# A nanobody on the basic face of Hsp15: reading an interface one mutation at a time

The surface this binder covers is a mixed one. Long, positively charged arginine and lysine side chains stand around an exposed phenylalanine, and beside them lies a smoother patch of alanine, methionine and other uncharged residues. A good partner has to answer both characters at once. The target is the ribosome-associated heat shock protein Hsp15 (HslR) from Maricaulaceae, and the sequence shown may be only one domain of it. Hsp15 is known as an RNA-binding protein, which fits a surface rich in positive charge.

Target sequence: MSDDAKDNAGVRIDIWLFRARFAKSRAVAAERIASGRIRLERQGQINPVRKPAQTVQPGDFLTLPLKSGPLRIEICALGTRRGPAAEAMALYRVVDIAGP

The binder is a nanobody, a single antibody domain that reaches its target mainly through three loops, CDR1, CDR2 and CDR3. Residues in both chains are numbered sequentially along the sequences shown.

Starting nanobody: QVQLQESGGGLVQAGGSLRLSCAASGITSDMEYVAWYRQTPGKQRERIAIIEDEDNMDYVDSVKGRFTISRDDAKNTMYLQMNSLIPEDTAVYYCNLNIDPDDDDDMFWGRGTQVTVSS

Computed backbone of the complex, before any changes:
Amino acid sequence: MSDDAKDNAGVRIDIWLFRARFAKSRAVAAERIASGRIRLERQGQINPVRKPAQTVQPGDFLTLPLKSGPLRIEICALGTRRGPAAEAMALYRVVDIAGP
Amino acid sequence: QVQLQESGGGLVQAGGSLRLSCAASGITSDMEYVAWYRQTPGKQRERIAIIEDEDNMDYVDSVKGRFTISRDDAKNTMYLQMNSLIPEDTAVYYCNLNIDPDDDDDMFWGRGTQVTVSS
């Protein structure tokens, strides 16, 4: 018996970054993940993410290393596709914005 | 380097209107999508409007029907028309620009413009 059914609330981070428009392809997402600069916070634990297959779920926080500076977001939904910008931006909430 | 400049904020009486502008400079590619956020003291910024194109816009319920987001790609400028203002709309308003320079998606923020709605 597999625990995969209990973990179906998640999606691979490379797919999620693509759906949320943080990468324009899964290949770009995979490159960004492989750099080891994305942080995943879950249940108070903050760890680097290095594997594109790492799953994410609603309630996780990601810190994304954008060229303009780190962006911290909370995952609100997993999505089903890479849709229009409004659909993509509904998948997360921006938190702790570091302003100019 | 990308810079965003908001303008058009200020003091207005309830029921009034303001038009916010956000001009982008230093960009080398088209604006992918643009958004307006607002923030009151002690709270996180709230996204209130987003536009990718005329068929792909969204608003939070509290401003729907009163605010209109638009963009002018020839001028690299986005706008927020704010009608029927109420005191609860008092906040610092920030523009947010999302572009894909050099094959990397990136997100930029303006410095904010204060809107104050008196009763």

No binding was measured here: every structure, contact and outcome below is computed.

In the starting model, the binder's CDR1 and CDR2 sit over the smoother patch. Y33 and I50 lie against the target's A85 and M89, while E32 and E52 form salt bridges with the target's R21. CDR3 carries a run of acids, D102 to D106, toward the target's K24, R32, K67 and S68, and M107 and F108 follow them. Framework residues R45, R47 and W109 touch the edge of the site. This design is the first current lead, and each step below is compared with the lead of its moment.

## Step 1: E52N and D104L

Two acids change together: E52 in CDR2 becomes asparagine, and D104 in the middle of CDR3 becomes leucine. The pair is far inferior by the score, so the starting design stays the current lead.

In the lead, E52 forms a salt bridge with the target's R21, hydrogen-bonds to the backbone of A85 and rests on that alanine. D104 forms salt bridges with R32 and K67. Neither new side chain can make a salt bridge, which may contribute to the fall. The model gives no trustworthy placement for the variant, however, and this pair cannot show which mutation matters more.

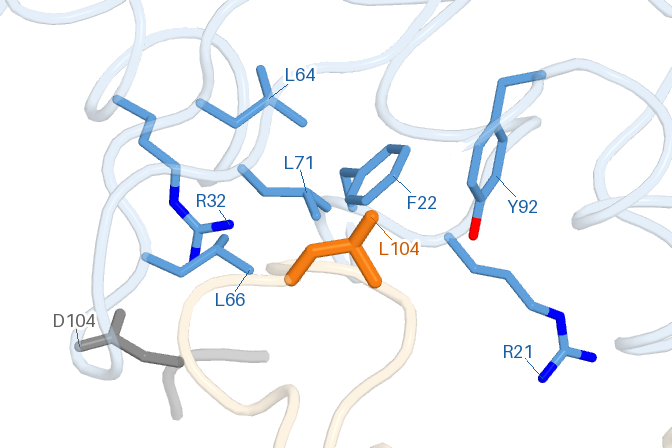
Close-up of D104L, with the old side chain gray, the new one orange and target residues including R21, F22, R32 and L66 blue, the variant laid onto the earlier design's pose. Here and below, any dashes link polar atoms that lie close in one sampled model; the description keeps to bonds found in a majority of the models.

## Step 2: D104L and M107W

Here D104L comes with a second CDR3 mutation, M107W, near the end of the loop. Predicted affinity falls sharply, and the starting design remains the current lead.

M107 touches the target's L71, and its backbone hydrogen-bonds to S68. Tryptophan is much bulkier than methionine and may not fit in the same space. Once again the model offers no reliable placement, so the new contacts cannot be read and the blame cannot be divided.

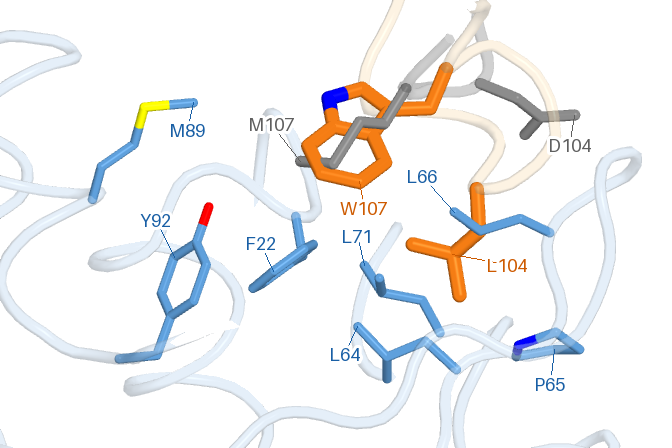
Close-up of M107W and D104L, with target residues including F22, L66, L71 and M89.

## Step 3: M107W

Now M107W stands alone. It is predicted to be strongly harmful, and the lead does not change.

This isolates the mutation: tryptophan at 107 is enough for a large predicted loss without any change at 104. The likely reason is size, since the methionine already fits against the target's L71 while its backbone holds S68. No dependable pose exists for the variant, so this remains an inference.

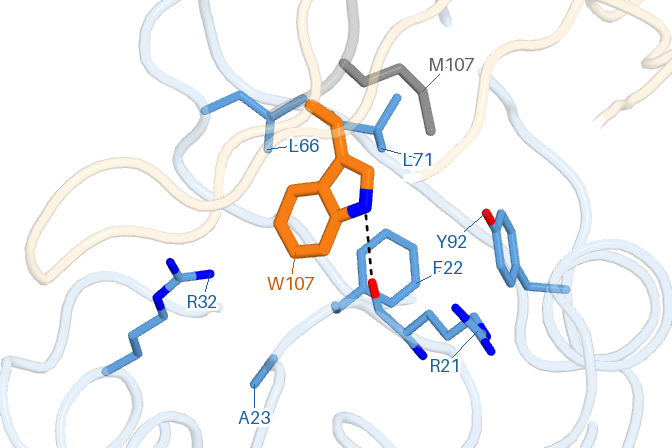
Close-up of M107W, with target residues including R32, L66 and L71.

## Step 4: N56L

N56 lies in CDR2, where it touches the target's P84, and leucine replaces it. The variant underperforms in silico by a plain margin, and the starting design is still the current lead.

Leucine makes no lasting contact with the target, so even the touch on P84 goes. Three CDR3 contacts also disappear from the model: the salt bridges from D100 to K24 and from D104 to K67, and the hydrogen bond from D106 to S68. Those losses match the weaker prediction, but the contacts do not show how a change in CDR2 brings them about.

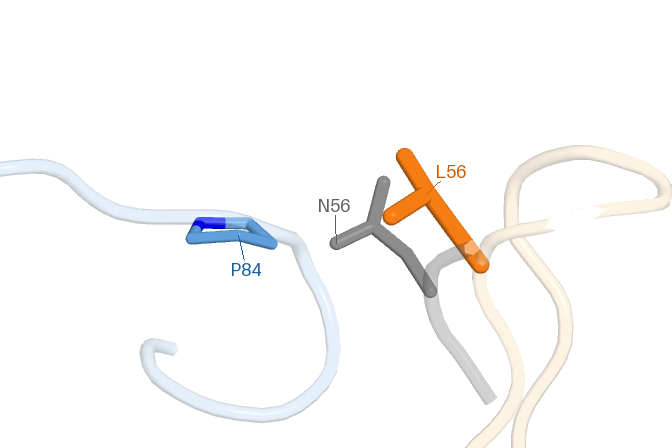
Close-up of N56L beside the target's P84.

## Step 5: N56S and D105L

Position 56 changes again, this time to the small, polar serine, and D105 in CDR3 becomes leucine. The modelled interaction gets plainly stronger. The double mutant is carried forward as the current lead.

S56 makes no steady contact. At 105, the aspartate rested on the target's F22; the leucine does too, and a backbone-to-backbone hydrogen bond with F22 appears. An uncharged, greasy side chain probably suits a phenylalanine better than an acid does. Nearby, D102 gains a salt bridge with K67, D103 a backbone-to-backbone hydrogen bond with K24, and D104 a contact with R32. There are costs: E32 loses its salt bridge with R21, and framework residue Q44 lets go of V95 and D96. Because the mutations arrive together, neither can claim the gain.

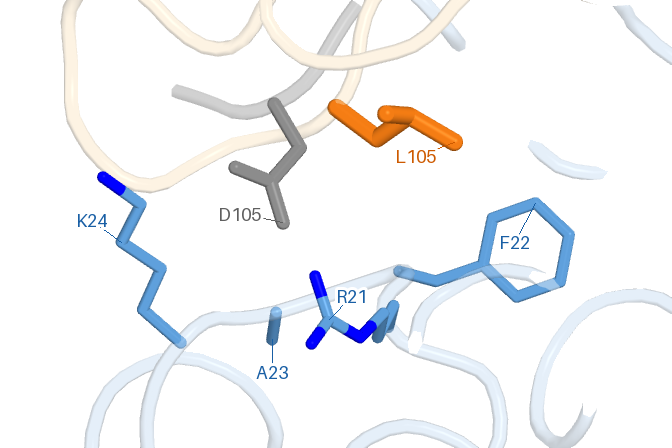
Close-up of D105L, with target residues R21, F22, A23 and K24.

## Step 6: E52N

E52N returns, now by itself and on the new lead. It is far inferior by the score, and the lead holds.

Asparagine is close to glutamate in character but shorter and uncharged. It cannot form the salt bridge that E52 makes with the target's R21, and this is the probable reason for the loss. The model does not settle on a pose, so the fate of the hydrogen bond to the backbone of A85 is unknown.

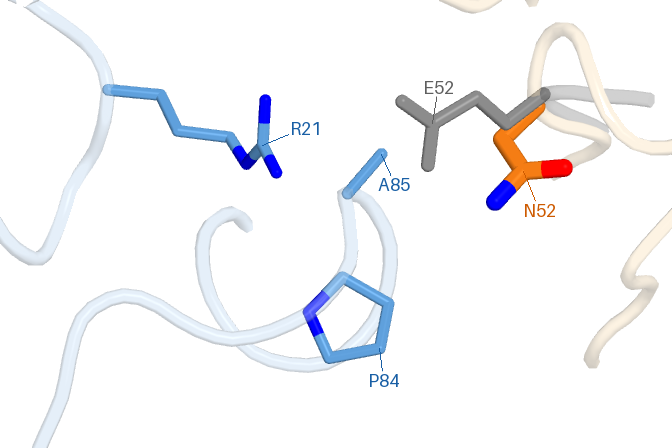
Close-up of E52N, with target residues R21, P84 and A85.

## Step 7: E52W

The same CDR2 position now receives tryptophan, a large aromatic residue. Predicted affinity drops steeply, and the current lead is unchanged.

Tryptophan, like asparagine, has no negative charge to offer R21. Two very different replacements, one small and polar and one large and aromatic, both fail badly in prediction, which suggests that the acid itself is what counts here. This variant also lacks a believable pose.

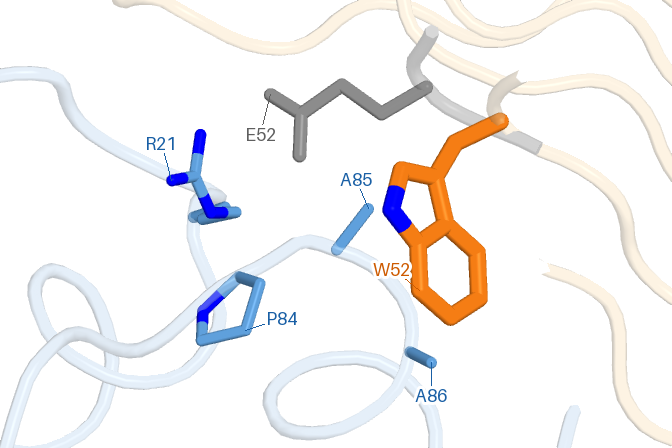
Close-up of E52W, with target residues R21, P84, A85 and A86.

## Step 8: D104L

D104L is tried alone, on the lead that already carries S56 and L105. It outperforms that lead in silico by a plain margin and becomes the current lead.

D104 was touching the target's R32 and forming a salt bridge with it. L104 gives up the salt bridge but still lies along R32, and it also reaches P65 and L66. The added contact with uncharged residues plausibly repays the lost charge pair. In steps 1 and 2 the same mutation sat in designs that failed, but each time beside a partner, E52N or M107W, that is predicted to be very harmful alone. D104L was never tested alone on the starting design, so whether it depends on S56 or L105 is open.

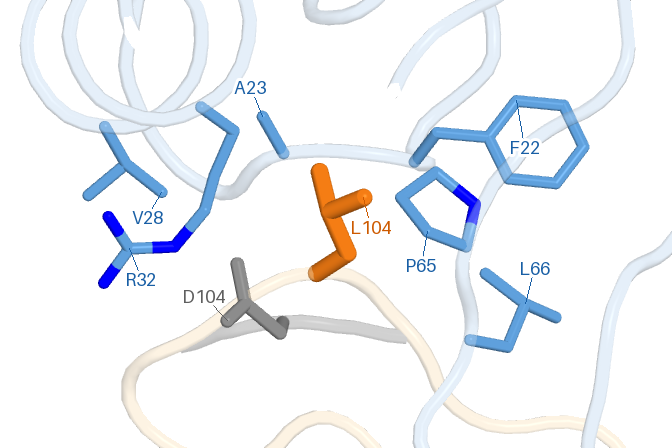
Close-up of D104L, with target residues including F22, V28, R32, P65 and L66.

## Step 9: Y33F and S56A

Two light trims are made together: Y33 in CDR1 loses its hydroxyl as phenylalanine, and S56 in CDR2 becomes alanine. The pair is predicted to be harmless, scoring about level, and the current lead stays in place.

F33 keeps the tyrosine's contacts with the target's A85 and M89, so the aromatic ring seems to do most of the work there. S56 only grazed P84, and A56 has no steady contact at all. E32 regains a salt bridge with R21, yet the score does not reward it.

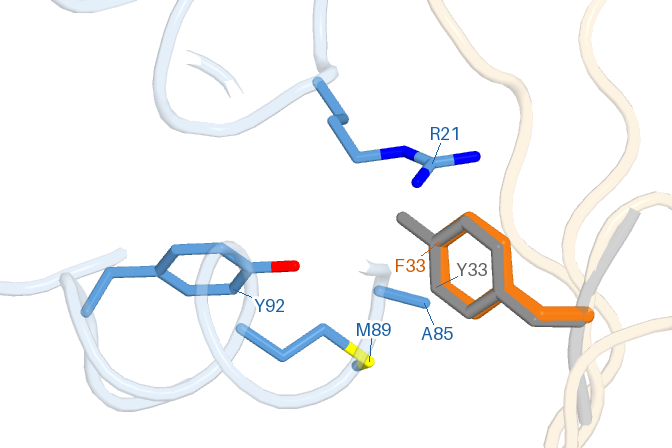
Close-up of Y33F, with target residues R21, A85, M89 and Y92.

## Step 10: D58S

D58, at the far end of CDR2, becomes serine, which is smaller and uncharged. The score barely moves, and the lead is kept.

D58 rests on the target's A86, while S58 only brushes it. I50 loses its touch on A85, but E32 gains a salt bridge with R21 and L105 a contact with the same arginine. These gains and losses may roughly cancel. An acid facing an alanine has no charge partner there, so little is expected to hang on it.

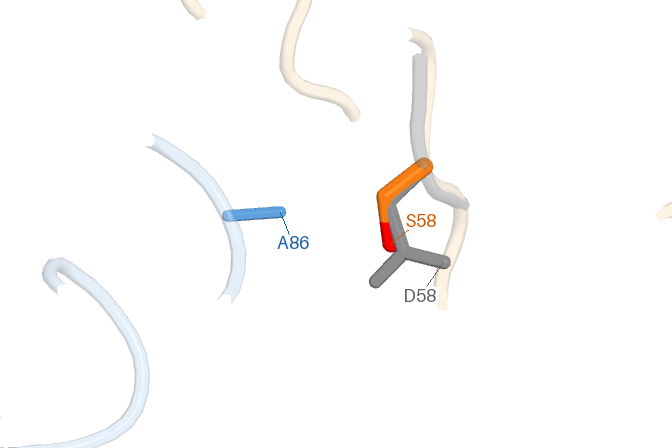
Close-up of D58S beside the target's A86.

## Step 11: Y33R

Y33 is replaced once more, by arginine, which is long and positively charged. This is predicted to be severely harmful, and the current lead survives.

Y33 lies against A85 and M89, neither of which can pair with a charge. Swapping an aromatic ring for a positive charge probably suits that patch poorly, whereas phenylalanine at the same place did no harm in step 9. With no reliable pose, the new contacts cannot be checked.

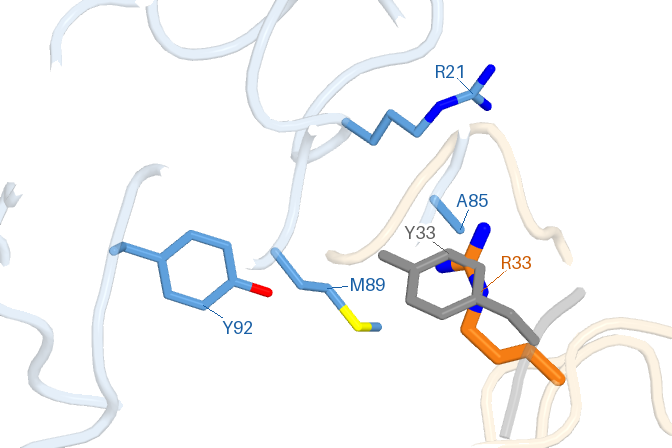
Close-up of Y33R, with target residues R21, A85, M89 and Y92.

## Step 12: D103Q and L105D

Two CDR3 positions change: D103 becomes glutamine, and L105 goes back to the aspartate of the starting design. The double mutant is far inferior by the score, leaving the lead as it was.

D103 had a salt bridge with the target's R32; Q103, uncharged, only skims V28. D105 leaves F22, loses the backbone-to-backbone hydrogen bond there, and lies against R21 instead. New contacts from Q44 to V95 and from D100 to K24 do not make up for this. Lost charge at 103 and lost greasy contact at 105 are both reasonable suspects, but the pair cannot separate them.

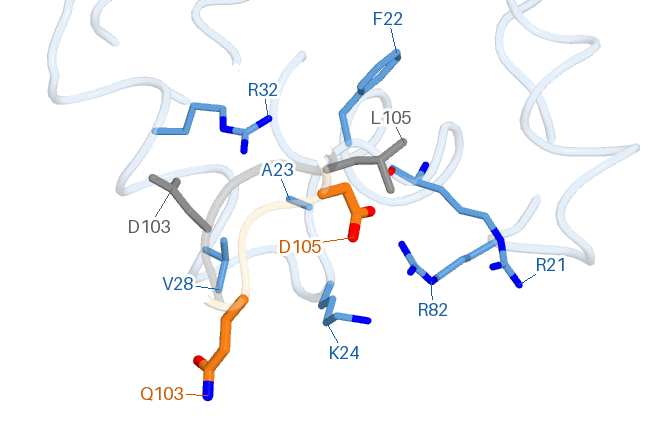
Close-up of L105D and D103Q, with target residues including R21, F22, K24, V28 and R32.

## Step 13: Y33E and L105Y

CDR1 and CDR3 change together, with glutamate at 33 and tyrosine at 105. The modelled interaction becomes much weaker, and the current lead stands.

Glutamate, like the arginine of step 11, puts a charge where the ring of Y33 met A85 and M89, and that may be a large part of the problem. The effect of tyrosine in place of L105 is hidden behind it, since the variant has no dependable pose.

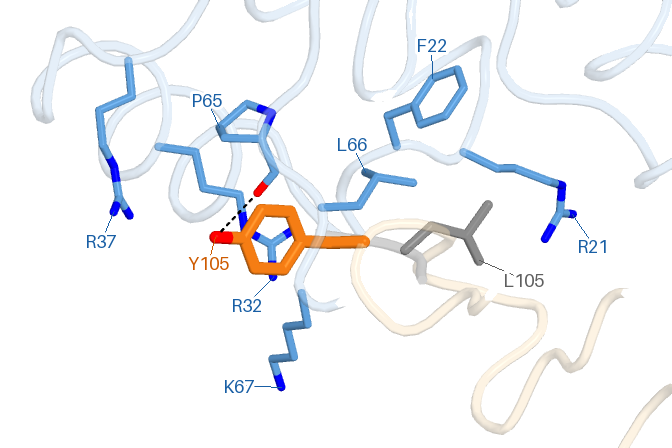
Close-up of L105Y, with target residues including R21, F22, R32, L66 and K67.

## Step 14: D102F and L105W

Two large aromatics enter CDR3, phenylalanine at 102 and tryptophan at 105. Predicted affinity falls by a large amount, so nothing is carried forward.

Position 102 makes no steady contact with the target either before or after. W105 touches both R21 and F22, but the backbone-to-backbone hydrogen bond with F22 is gone, and L104 loses its contact with R32. The bulk of tryptophan may disturb this stretch of loop, although D102F could share the blame.

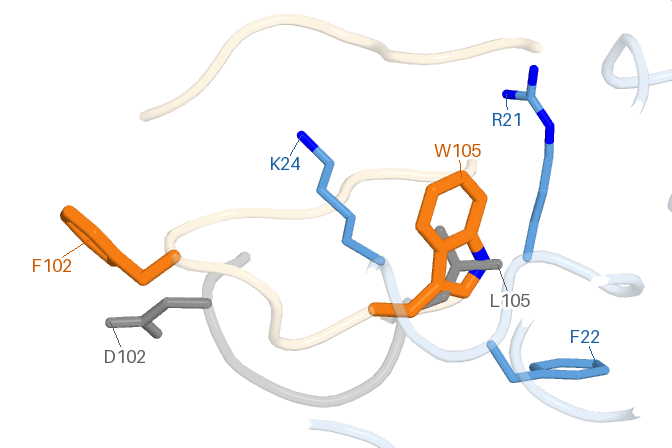
Close-up of L105W and D102F, with target residues R21, F22 and K24.

## Step 15: D100F

At the start of the CDR3 acid run, D100 becomes phenylalanine. The variant is superior by the score, by a plain margin, and takes over as the current lead.

D100 was resting on the target's K24. F100 covers both K24 and R21. An aromatic ring can sit favorably against positively charged side chains, which is a likely reason for the gain. Around it, E32 forms a salt bridge with K24, Y33 reaches R21, and P101 touches K67.

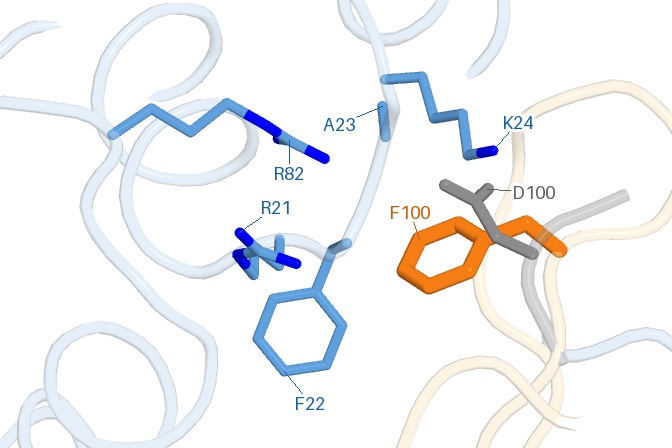
Close-up of D100F, with target residues including R21, F22 and K24.

## Step 16: F108Y

F108, near the end of CDR3, gains a hydroxyl as tyrosine. The result is about even, so the current lead is retained.

Both side chains rest on the target's S68. D106 picks up a hydrogen bond to the backbone of K67, without visible profit. The ring's contact is preserved, and the extra polar group seems to add little.

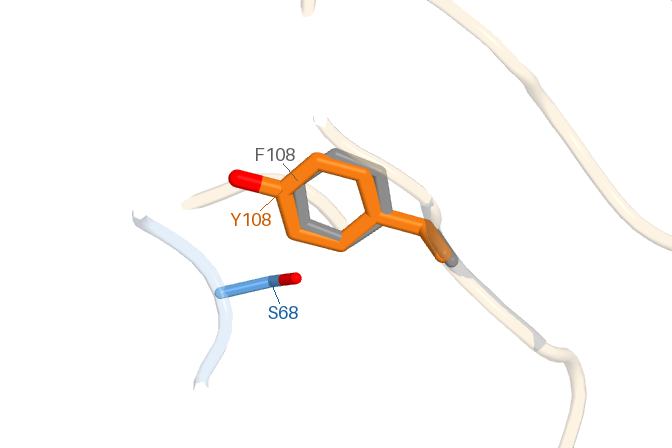
Close-up of F108Y beside the target's S68.

## Step 17: L105Q

L105 becomes glutamine, similar in length but polar. This single mutation is plainly inferior by the score, and the lead is unchanged.

The listed contacts are identical before and after: the side chain still touches the target's F22, and the backbone-to-backbone hydrogen bond remains. The contacts alone therefore do not explain the drop. A polar group is probably a poorer neighbor for phenylalanine than leucine is.

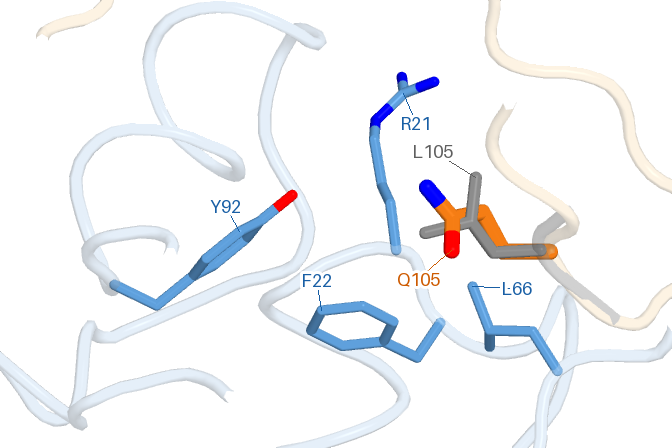
Close-up of L105Q, with target residues R21, F22, L66 and Y92.

## Step 18: N96T

N96, at the beginning of CDR3, becomes threonine. The change is predicted to be neutral, and the current lead stays.

N96 barely reached the target's M89, and T96 does not hold it at all. Y33 also loses its contact with R21. With so little resting on position 96, a small effect is unsurprising.

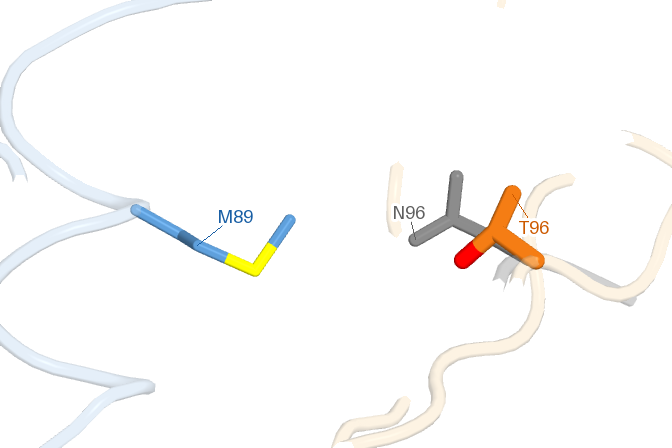
Close-up of N96T beside the target's M89.

## The final design

The best design overall is the lead from step 15. It carries N56S, D100F, D104L and D105L, and it is predicted to be far better than the starting nanobody, with a confidently modelled interface.

Final nanobody: QVQLQESGGGLVQAGGSLRLSCAASGITSDMEYVAWYRQTPGKQRERIAIIEDEDSMDYVDSVKGRFTISRDDAKNTMYLQMNSLIPEDTAVYYCNLNIFPDDLLDMFWGRGTQVTVSS

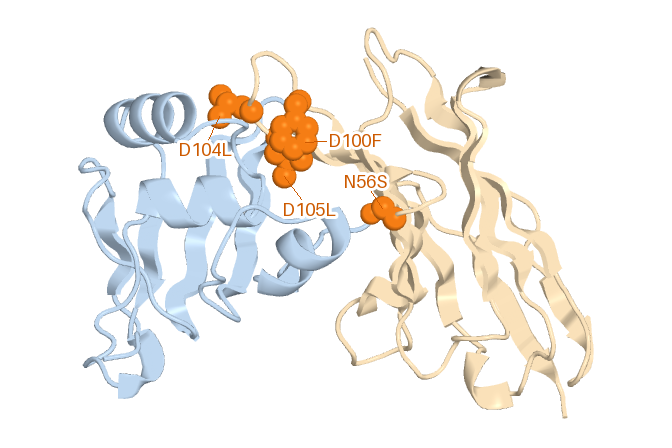
The whole final complex, with the target pale blue, the binder pale orange and the side chains that differ from the start shown as orange spheres.

## What this target wants from a binder

The predictions favor a binder that keeps a few well-placed acids and gives the rest of its central loop to greasy and aromatic side chains. Position 52 calls for a glutamate facing the target's R21; asparagine and tryptophan both fail badly there. Position 33 favors an aromatic ring over A85 and M89. Phenylalanine appears as good as tyrosine, though it was tested beside S56A, while arginine is strongly disfavored, and so is glutamate, in a pair with L105Y.

In CDR3, position 105 favors leucine against F22. Glutamine is worse by itself, and aspartate, tyrosine and tryptophan all appear in failing pairs. Leucine at 104 is favored in the later background, where it ends up among A23, V28 and R32. Phenylalanine at 100 is favored over R21 and K24. Position 107 favors methionine beside L71, and tryptophan there is best avoided.

Not every acid should go. In the final model D102 pairs with K67, D103 holds K24 through its backbone, and D106 hydrogen-bonds to S68. Of these, 102 and 103 were changed only within failing pairs and 106 never, so their value is suggested rather than isolated.

Positions 58, 96 and 108 tolerate the small changes tried. At 56, leucine is disfavored, while serine and alanine appear only in pairs that did well or held level. The broader lesson is that a basic surface does not reward negative charge everywhere: the predictions favor acids where they meet a charged partner, and greasy or aromatic side chains where they can cover F22 and lie along the arginines and lysines.